The target is Ricin B lectin domain-containing protein, from Agaricus bisporus.

Target sequence: MAQARKIPLDLPGTRILNGANWANNSATENLATNSGTLIIFDQSTPGQDADRWLIHNYLDGYKIFNMGSNNWASVSRGNTVLGVPEFDGQTCKWAIEYSGNGEEFWIRVPREGGGGAVWTIRPASDQGPTTVFLDLLKETDPNQRIKFVV

Starting minibinder sequence: SKEGLSPEELEKIREKFLKEFRKLEKKYNINKNQPNKKILEEFLEAVRKLAKKYPEQEDEAKRLIEDYKEKFEINKKYQELKKQ

Folding the sequences together gives this model.
Amino acid sequence: MAQARKIPLDLPGTRILNGANWANNSATENLATNSGTLIIFDQSTPGQDADRWLIHNYLDGYKIFNMGSNNWASVSRGNTVLGVPEFDGQTCKWAIEYSGNGEEFWIRVPREGGGGAVWTIRPASDQGPTTVFLDLLKETDPNQRIKFVV
Amino acid sequence: SKEGLSPEELEKIREKFLKEFRKLEKKYNINKNQPNKKILEEFLEAVRKLAKKYPEQEDEAKRLIEDYKEKFEINKKYQELKKQ
Repeated sequence: MAQARKIPLDLPGTRILNGANWANNSATENLATNSGTLIIFDQSTPGQDADRWLIHNYLDGYKIFNMGSNNWASVSRGNTVLGVPEFDGQTCKWAIEYSGNGEEFWIRVPREGGGGAVWTIRPASDQGPTTVFLDLLKETDPNQRIKFVV
Repeated sequence: SKEGLSPEELEKIREKFLKEFRKLEKKYNINKNQPNKKILEEFLEAVRKLAKKYPEQEDEAKRLIEDYKEKFEINKKYQELKKQ
């Protein structure tokens, strides 16, 4: 089978990849708000399942949970995506759409009629970690391409 | 009750509730490690008591209780799978 278009639902060993990097989240490291922590894309294997995720159906979209931090991926201030401990249906609901290319997807803020901003993995600053921002979809931008690996 | 409160008063109540809720999260260390069942139940009982103090936030409190129950079940199933 040449096309893998299925999102791995309810498989808590799932990694979320961008290029050669994968997402991790800690409850205590890389704090960005009083309760929210950065979602870091790198090649680290931090202990306690910080790089393992569960994708679960939520209404007409998905919610994305980190097995190590017990955080939900959430829209946050400044067009960022953080891991946060409290689920909120307005900020923690995601669309996940097949990009039409290989095993790659876009993770998108749900919007009526489509076209919401997507996860965009890039450095927070010149000296900062590679983390998740929200930006307009650019279909050729590799920093917006997501793979799910179980 | 909600009948006598302005939107500004309701927002201040919500902010106080959330501030106290986050203190409970820290007290029980509920988010940094997988909680055991006893710690979860003590935390949830504390949240129910907090909801009685802020009845305008009853729906929010119920939602938070269900969220933490769900997170516990997710982690329980994951730990069982890792042992297989």

Every structure and outcome here reflects a computational prediction of the interface, not a laboratory measurement.

## Trial 1: N31Q

With N31Q, the binder is predicted to grip the target better. N31, in a binder loop, only grazes the target. Glutamine hydrogen-bonds to target N71 and the N70 backbone and rests against P85, while its own backbone also bonds to N70. The extra methylene probably brings the amide within reach of these partners. This variant becomes the template, the best design so far and the basis for further changes.

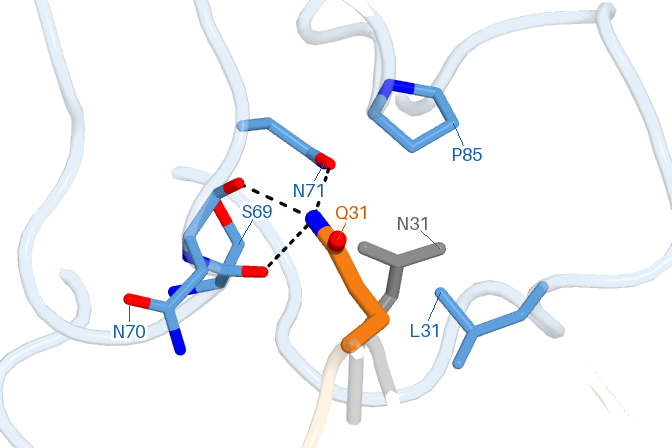
N31Q beside target S69, N70, N71 and P85, with the old side chain gray, the new one orange and target residues blue. In every panel, a dashed line is a polar contact in that particular model; the text follows the consensus of the predictions, so the two can differ.

## Trial 2: Q34R and R63A

Q34R with R63A: predicted binding deteriorates versus the template. In the loop, R34 trades a faint contact with target N70 for a hydrogen bond to the M67 backbone. On helix 3, alanine cannot keep R63's bond to the target F87 backbone. Binder Q31 and K71 also lose bonds to target N70. Either change could be responsible, and neither is kept.

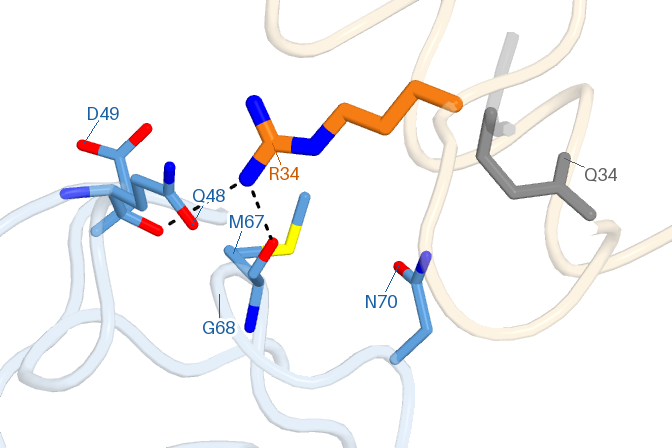
Q34R near target Q48, D49, M67 and N70.

## Trial 3: Q34R

Binding-wise, the variant with Q34R alone is predicted to be impaired. Arginine again reaches the target M67 backbone, but binder Q31 loses its backbone bond to target N70, and binder D67 lets go of target F87. The new bond apparently costs more than it returns, so Q34 stays.

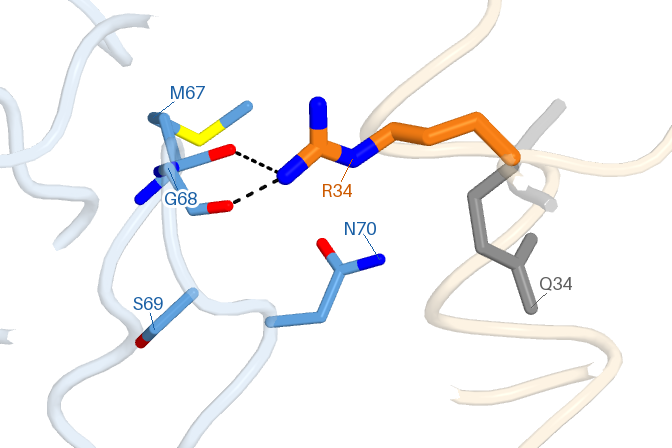
Q34R beside target M67, G68, S69 and N70.

## Trial 4: K32R

The K32R change compromises predicted affinity for the target. This loop lysine has no stable partner, and arginine, with the same charge, merely brushes target A27. The contacts do not explain the decline. K32 stays.

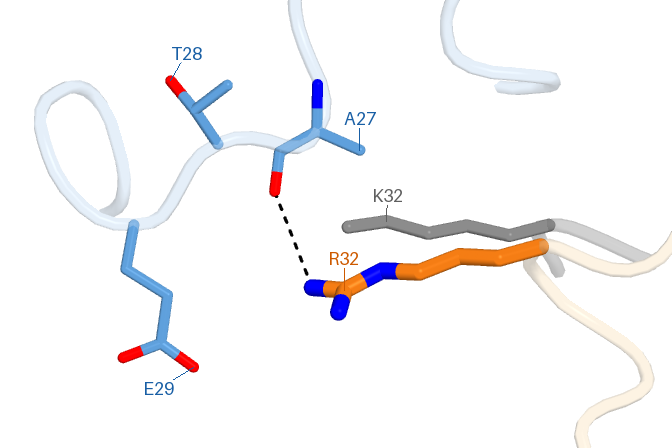
K32R near target A27, T28 and E29.

## Trial 5: K26E and E70Q

With K26E and E70Q, the binder is predicted to grip far worse, and it can no longer be placed reliably on the target. In the template, K26 on helix 1 has no lasting target contact, while E70 on helix 3 forms a salt bridge with target K63 and leans on W72. Neutralizing E70 is a plausible cause, but the charge reversal at 26 could also matter. Both are dropped.

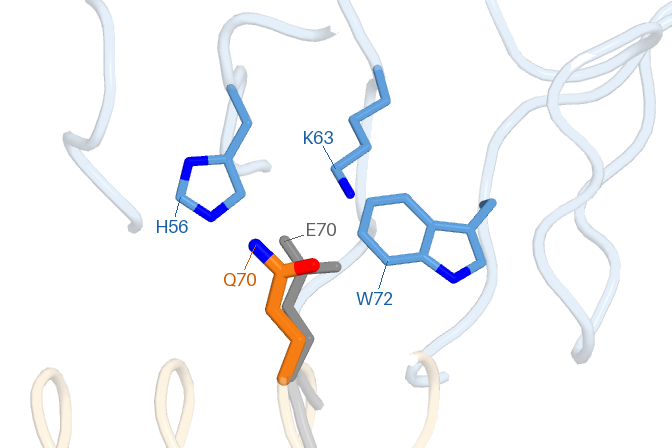
E70Q, laid onto the template's pose, near target H56, K63 and W72.

## Trial 6: E25R and N75Q

E25R with N75Q: predicted binding improves greatly over the template. On helix 1, E25 holds a negative charge close to the negative target E86. Arginine turns that repulsion into a salt bridge and lies against P85 and E86.

On helix 3, Q75 keeps asparagine's hydrogen bond to target N70, nestles against that residue and also reaches the M67 backbone. The binder loop gains bonds too, from the K32 backbone to target N70 and from N33 to the target Q48 and M67 backbones, although binder R63 loses its bond to target F87. This trial cannot divide the credit between the changes. Both enter the template.

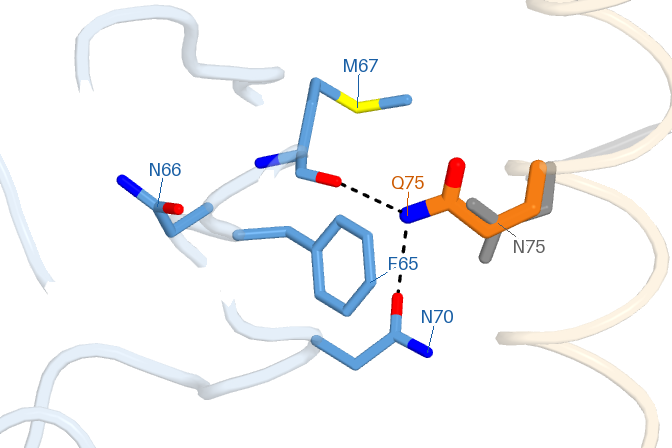
N75Q beside target F65, N66, M67 and N70.

## Trial 7: R25Q

The R25Q variant is impaired in modelled binding. Glutamine still hydrogen-bonds to target E86 but gives up the salt bridge and the P85 contact, and binder F21 comes off E86. Binder R22 now pairs with E86 without making up the loss, which suggests that the placement of the charge matters. R25 stays.

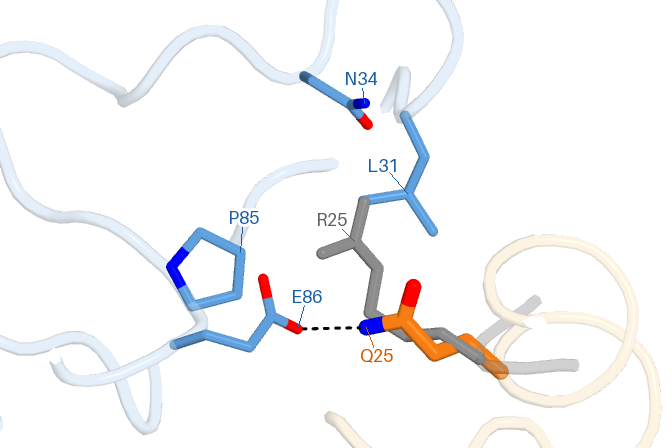
R25Q near target L31, N34, P85 and E86.

## Trial 8: F21R and D67V

Together, F21R and D67V lower predicted affinity. On helix 1, R21 keeps phenylalanine's contact with target E86 and adds a salt bridge. On helix 3, valine touches target E86 and F87 but cannot make aspartate's hydrogen bonds to W72 and the F87 backbone. Those losses may outweigh the new ion pair, though neither change is tested alone. The template stands.

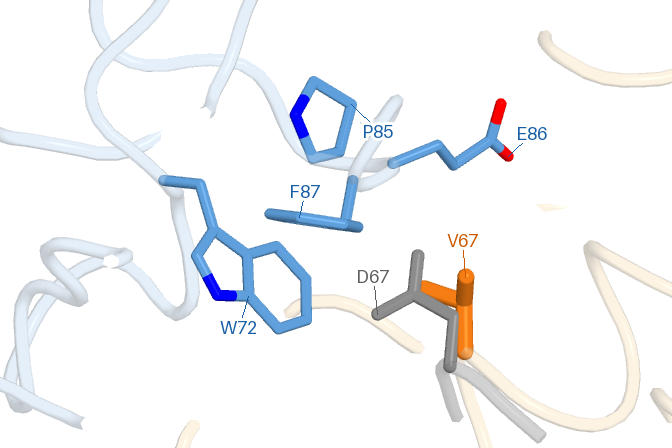
D67V beside target W72, P85, E86 and F87.

## Trial 9: Q31M and D67W

With Q31M and D67W, the binder's predicted grip is far worse. M31 retains its backbone bond to target N70, but it has no amide for the bonds to N71 and the S69 and N70 backbones. W67 rests on target F87 without aspartate's hydrogen bonds, and binder N33 loses its hold on target M67 and G68. Hydrophobic bulk seems a poor substitute for polar groups at one or both sites. Neither change is kept.

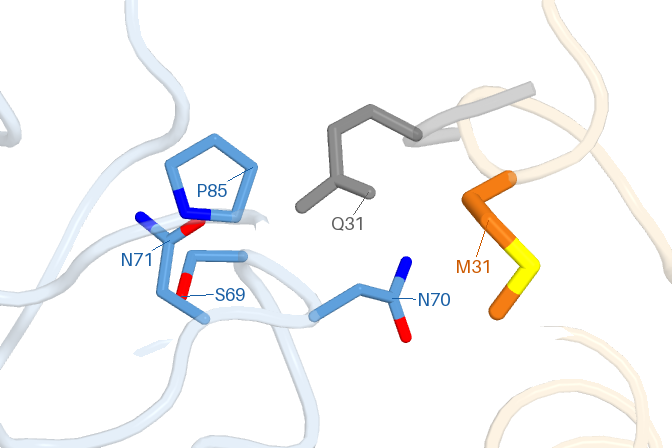
Q31M beside target S69, N70, N71 and P85.

## Trial 10: R25Y and K71I

R25Y with K71I: computed binding deteriorates sharply versus the template. Y25 touches target P85 and bonds to the S69 backbone, but the E86 salt bridge is gone. On helix 3, K71 does two jobs: its carbon chain lies on target F65 and W72, and its amine bonds to the N70 and P85 backbones. Isoleucine does only the first. The binder shifts, and its Q31 loses contacts with target N70 and P85. Both changes are discarded.

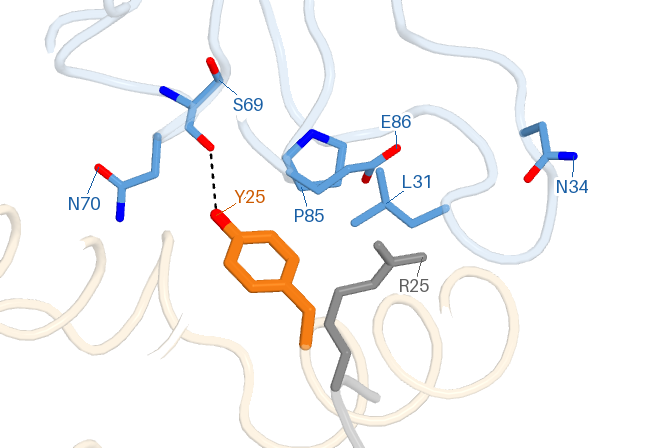
R25Y near target S69, P85 and E86.

## Trial 11: L64R and L81I

Binding-wise, the variant with L64R and L81I, both on helix 3, is predicted to be about unchanged. R64 adds a salt bridge to leucine's contact with target E86, but binder R25 no longer sits snugly against E86, so the effects may cancel. I81 gives up only a marginal contact with target P12. The template keeps both leucines.

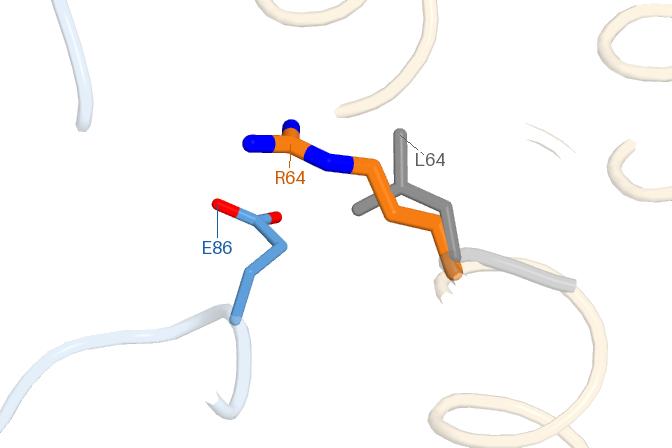
L64R beside target E86.

## Trial 12: K71Y

The K71Y change severely compromises predicted affinity. Tyrosine spreads over target L54, H56, K63, F65 and W72 and hydrogen-bonds to H56, yet lysine's bonds to the N70 and P85 backbones vanish. The binder shifts again, loosening its Q31 from target S69, N71 and P85. Lysine's bonds likely hold the binder in register in a way that broader packing cannot. K71 stays.

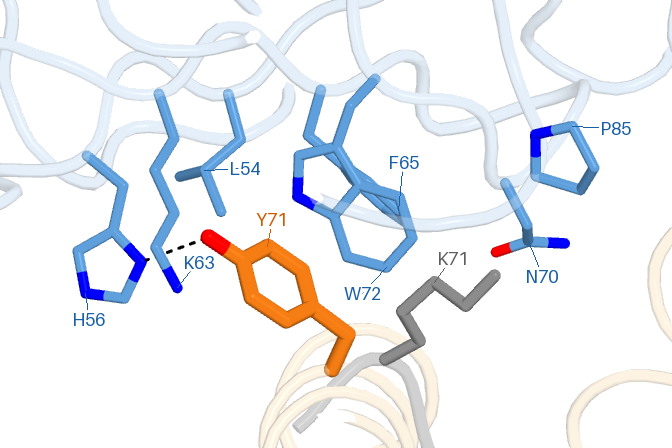
K71Y among target H56, F65, N70, W72 and P85.

## Trial 13: L81M

With L81M, the binder is expected to grip about the same. Methionine settles onto target P12, which leucine only skims. Extra contact this far along helix 3 appears to count for little, and the change is not adopted.

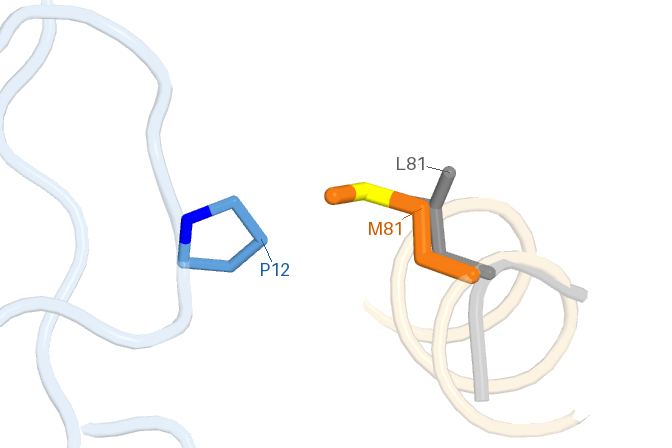
L81M beside target P12.

## Trial 14: R25W

R25W: predicted binding deteriorates versus the template. Tryptophan lies against target N70 and P85 but offers E86 no charge. Binder F21 leaves E86, and binder K32 and N33 lose bonds to target N70 and M67, respectively. A large ring apparently cannot replace the ion pair, so R25 stays.

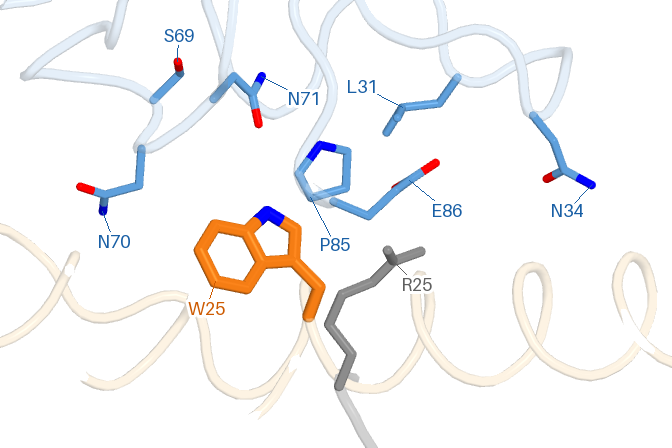
R25W near target N70, P85 and E86.

## Trial 15: R25N

The R25N variant shows impaired binding in the prediction. Short, neutral asparagine scarcely reaches target L31 and E86, and binder K32 and N33 again lose hydrogen bonds. This suggests that R25, which is retained, also helps to seat the binder loop.

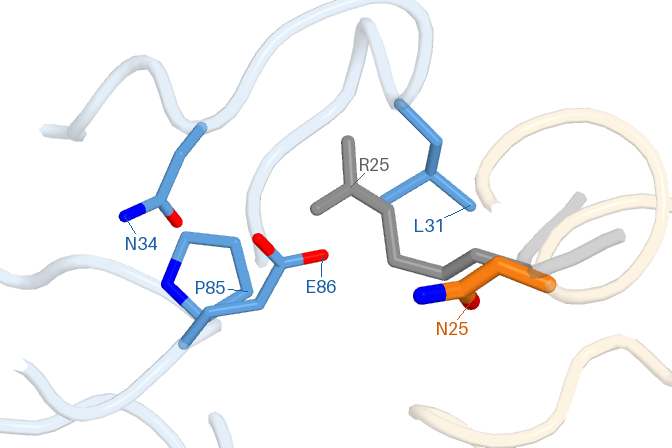
R25N near target L31, N34, P85 and E86.

## Trial 16: R25M and N33T

Together, R25M and N33T greatly reduce predicted affinity. Methionine contacts target L31 instead of P85 and E86. Threonine stays against target G68 but lacks asparagine's bonds to the Q48 and M67 backbones. As in trial 7, a salt bridge from binder R22 to target E86 brings no rescue. Both changes remove polar contacts and may share the blame, and both are dropped.

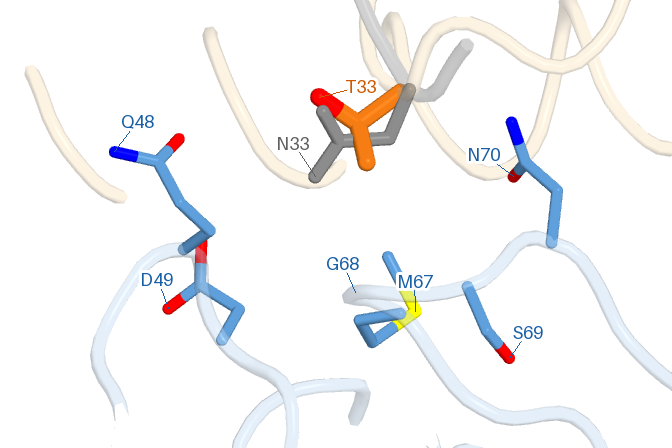
N33T beside target Q48, M67 and G68.

## Trial 17: K71N and I74M

With K71N and I74M, the binder is predicted to grip far worse. The new asparagine still touches target F65 and W72, but lysine's bonds to the target backbone are lost. One helical turn along, M74 keeps target L54 while exchanging F65 and M67 for H56. Binder Q31 loses hydrogen bonds, as it does whenever K71 is replaced. That pattern points to K71N, although I74M may contribute. The template stands.

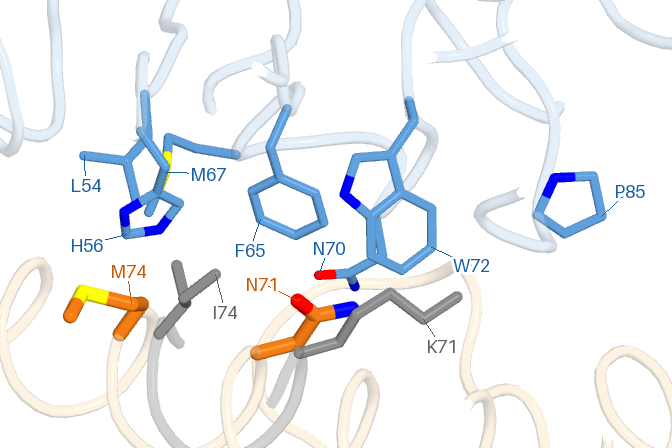
I74M and K71N among target L54, H56, F65, M67 and W72.

## Trial 18: F21I and Q31R

F21I with Q31R: modelled binding deteriorates versus the template. I21 hardly reaches target E86, where phenylalanine rests. R31 touches target A27 and P85 and keeps its backbone bond to N70, but glutamine's side-chain bonds disappear, as do bonds made by binder K32 and N33. The weakened loop network is a plausible cause, though the changes are not separated. Neither is kept.

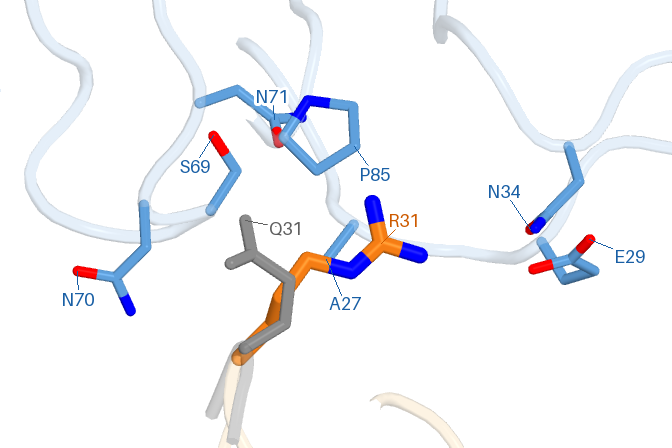
Q31R near target A27, S69, N70, N71 and P85.

## The resulting design

The best design overall comes from trial 6. It carries E25R, N31Q and N75Q, has a confidently modelled interface, and is predicted to bind far better than the start.

Final sequence: SKEGLSPEELEKIREKFLKEFRKLRKKYNIQKNQPNKKILEEFLEAVRKLAKKYPEQEDEAKRLIEDYKEKFEIQKKYQELKKQ

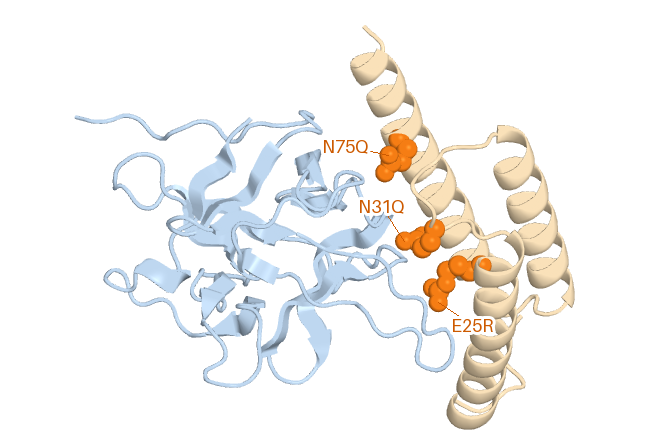
The whole final complex, with the target pale blue, the binder pale orange and the side chains that differ from the start as orange spheres.

## What this target wants

The predictions favor a long, positive side chain at binder position 25, facing target E86, where arginine outperforms every alternative tried. Binder F21, L64 and Y68 surround the same glutamate. They also favor amides at binder positions 31, 33 and 75 (glutamine, asparagine and glutamine), which bond to the target stretch from M67 to N71, often through its backbone.

On helix 3, the favored design keeps K71, which combines packing against target F65 and W72 with bonds to the target backbone. Acidic D67 and E70 engage target W72, F87 and K63. Hydrophobic I74 covers target L54, F65 and M67, while binder Y78 and K82 offer a hydroxyl and a positive charge to target D49.

The predictions argue against replacing binder K71, putting an acidic or neutral residue at 25, introducing arginine at 32 or 34, and trading hydrogen-bonding groups for hydrophobic bulk. Added salt bridges to target E86 and closer packing on target P12 bring no evident gain in the variants tried. Weigh each new contact against those it displaces, especially in the binder loop.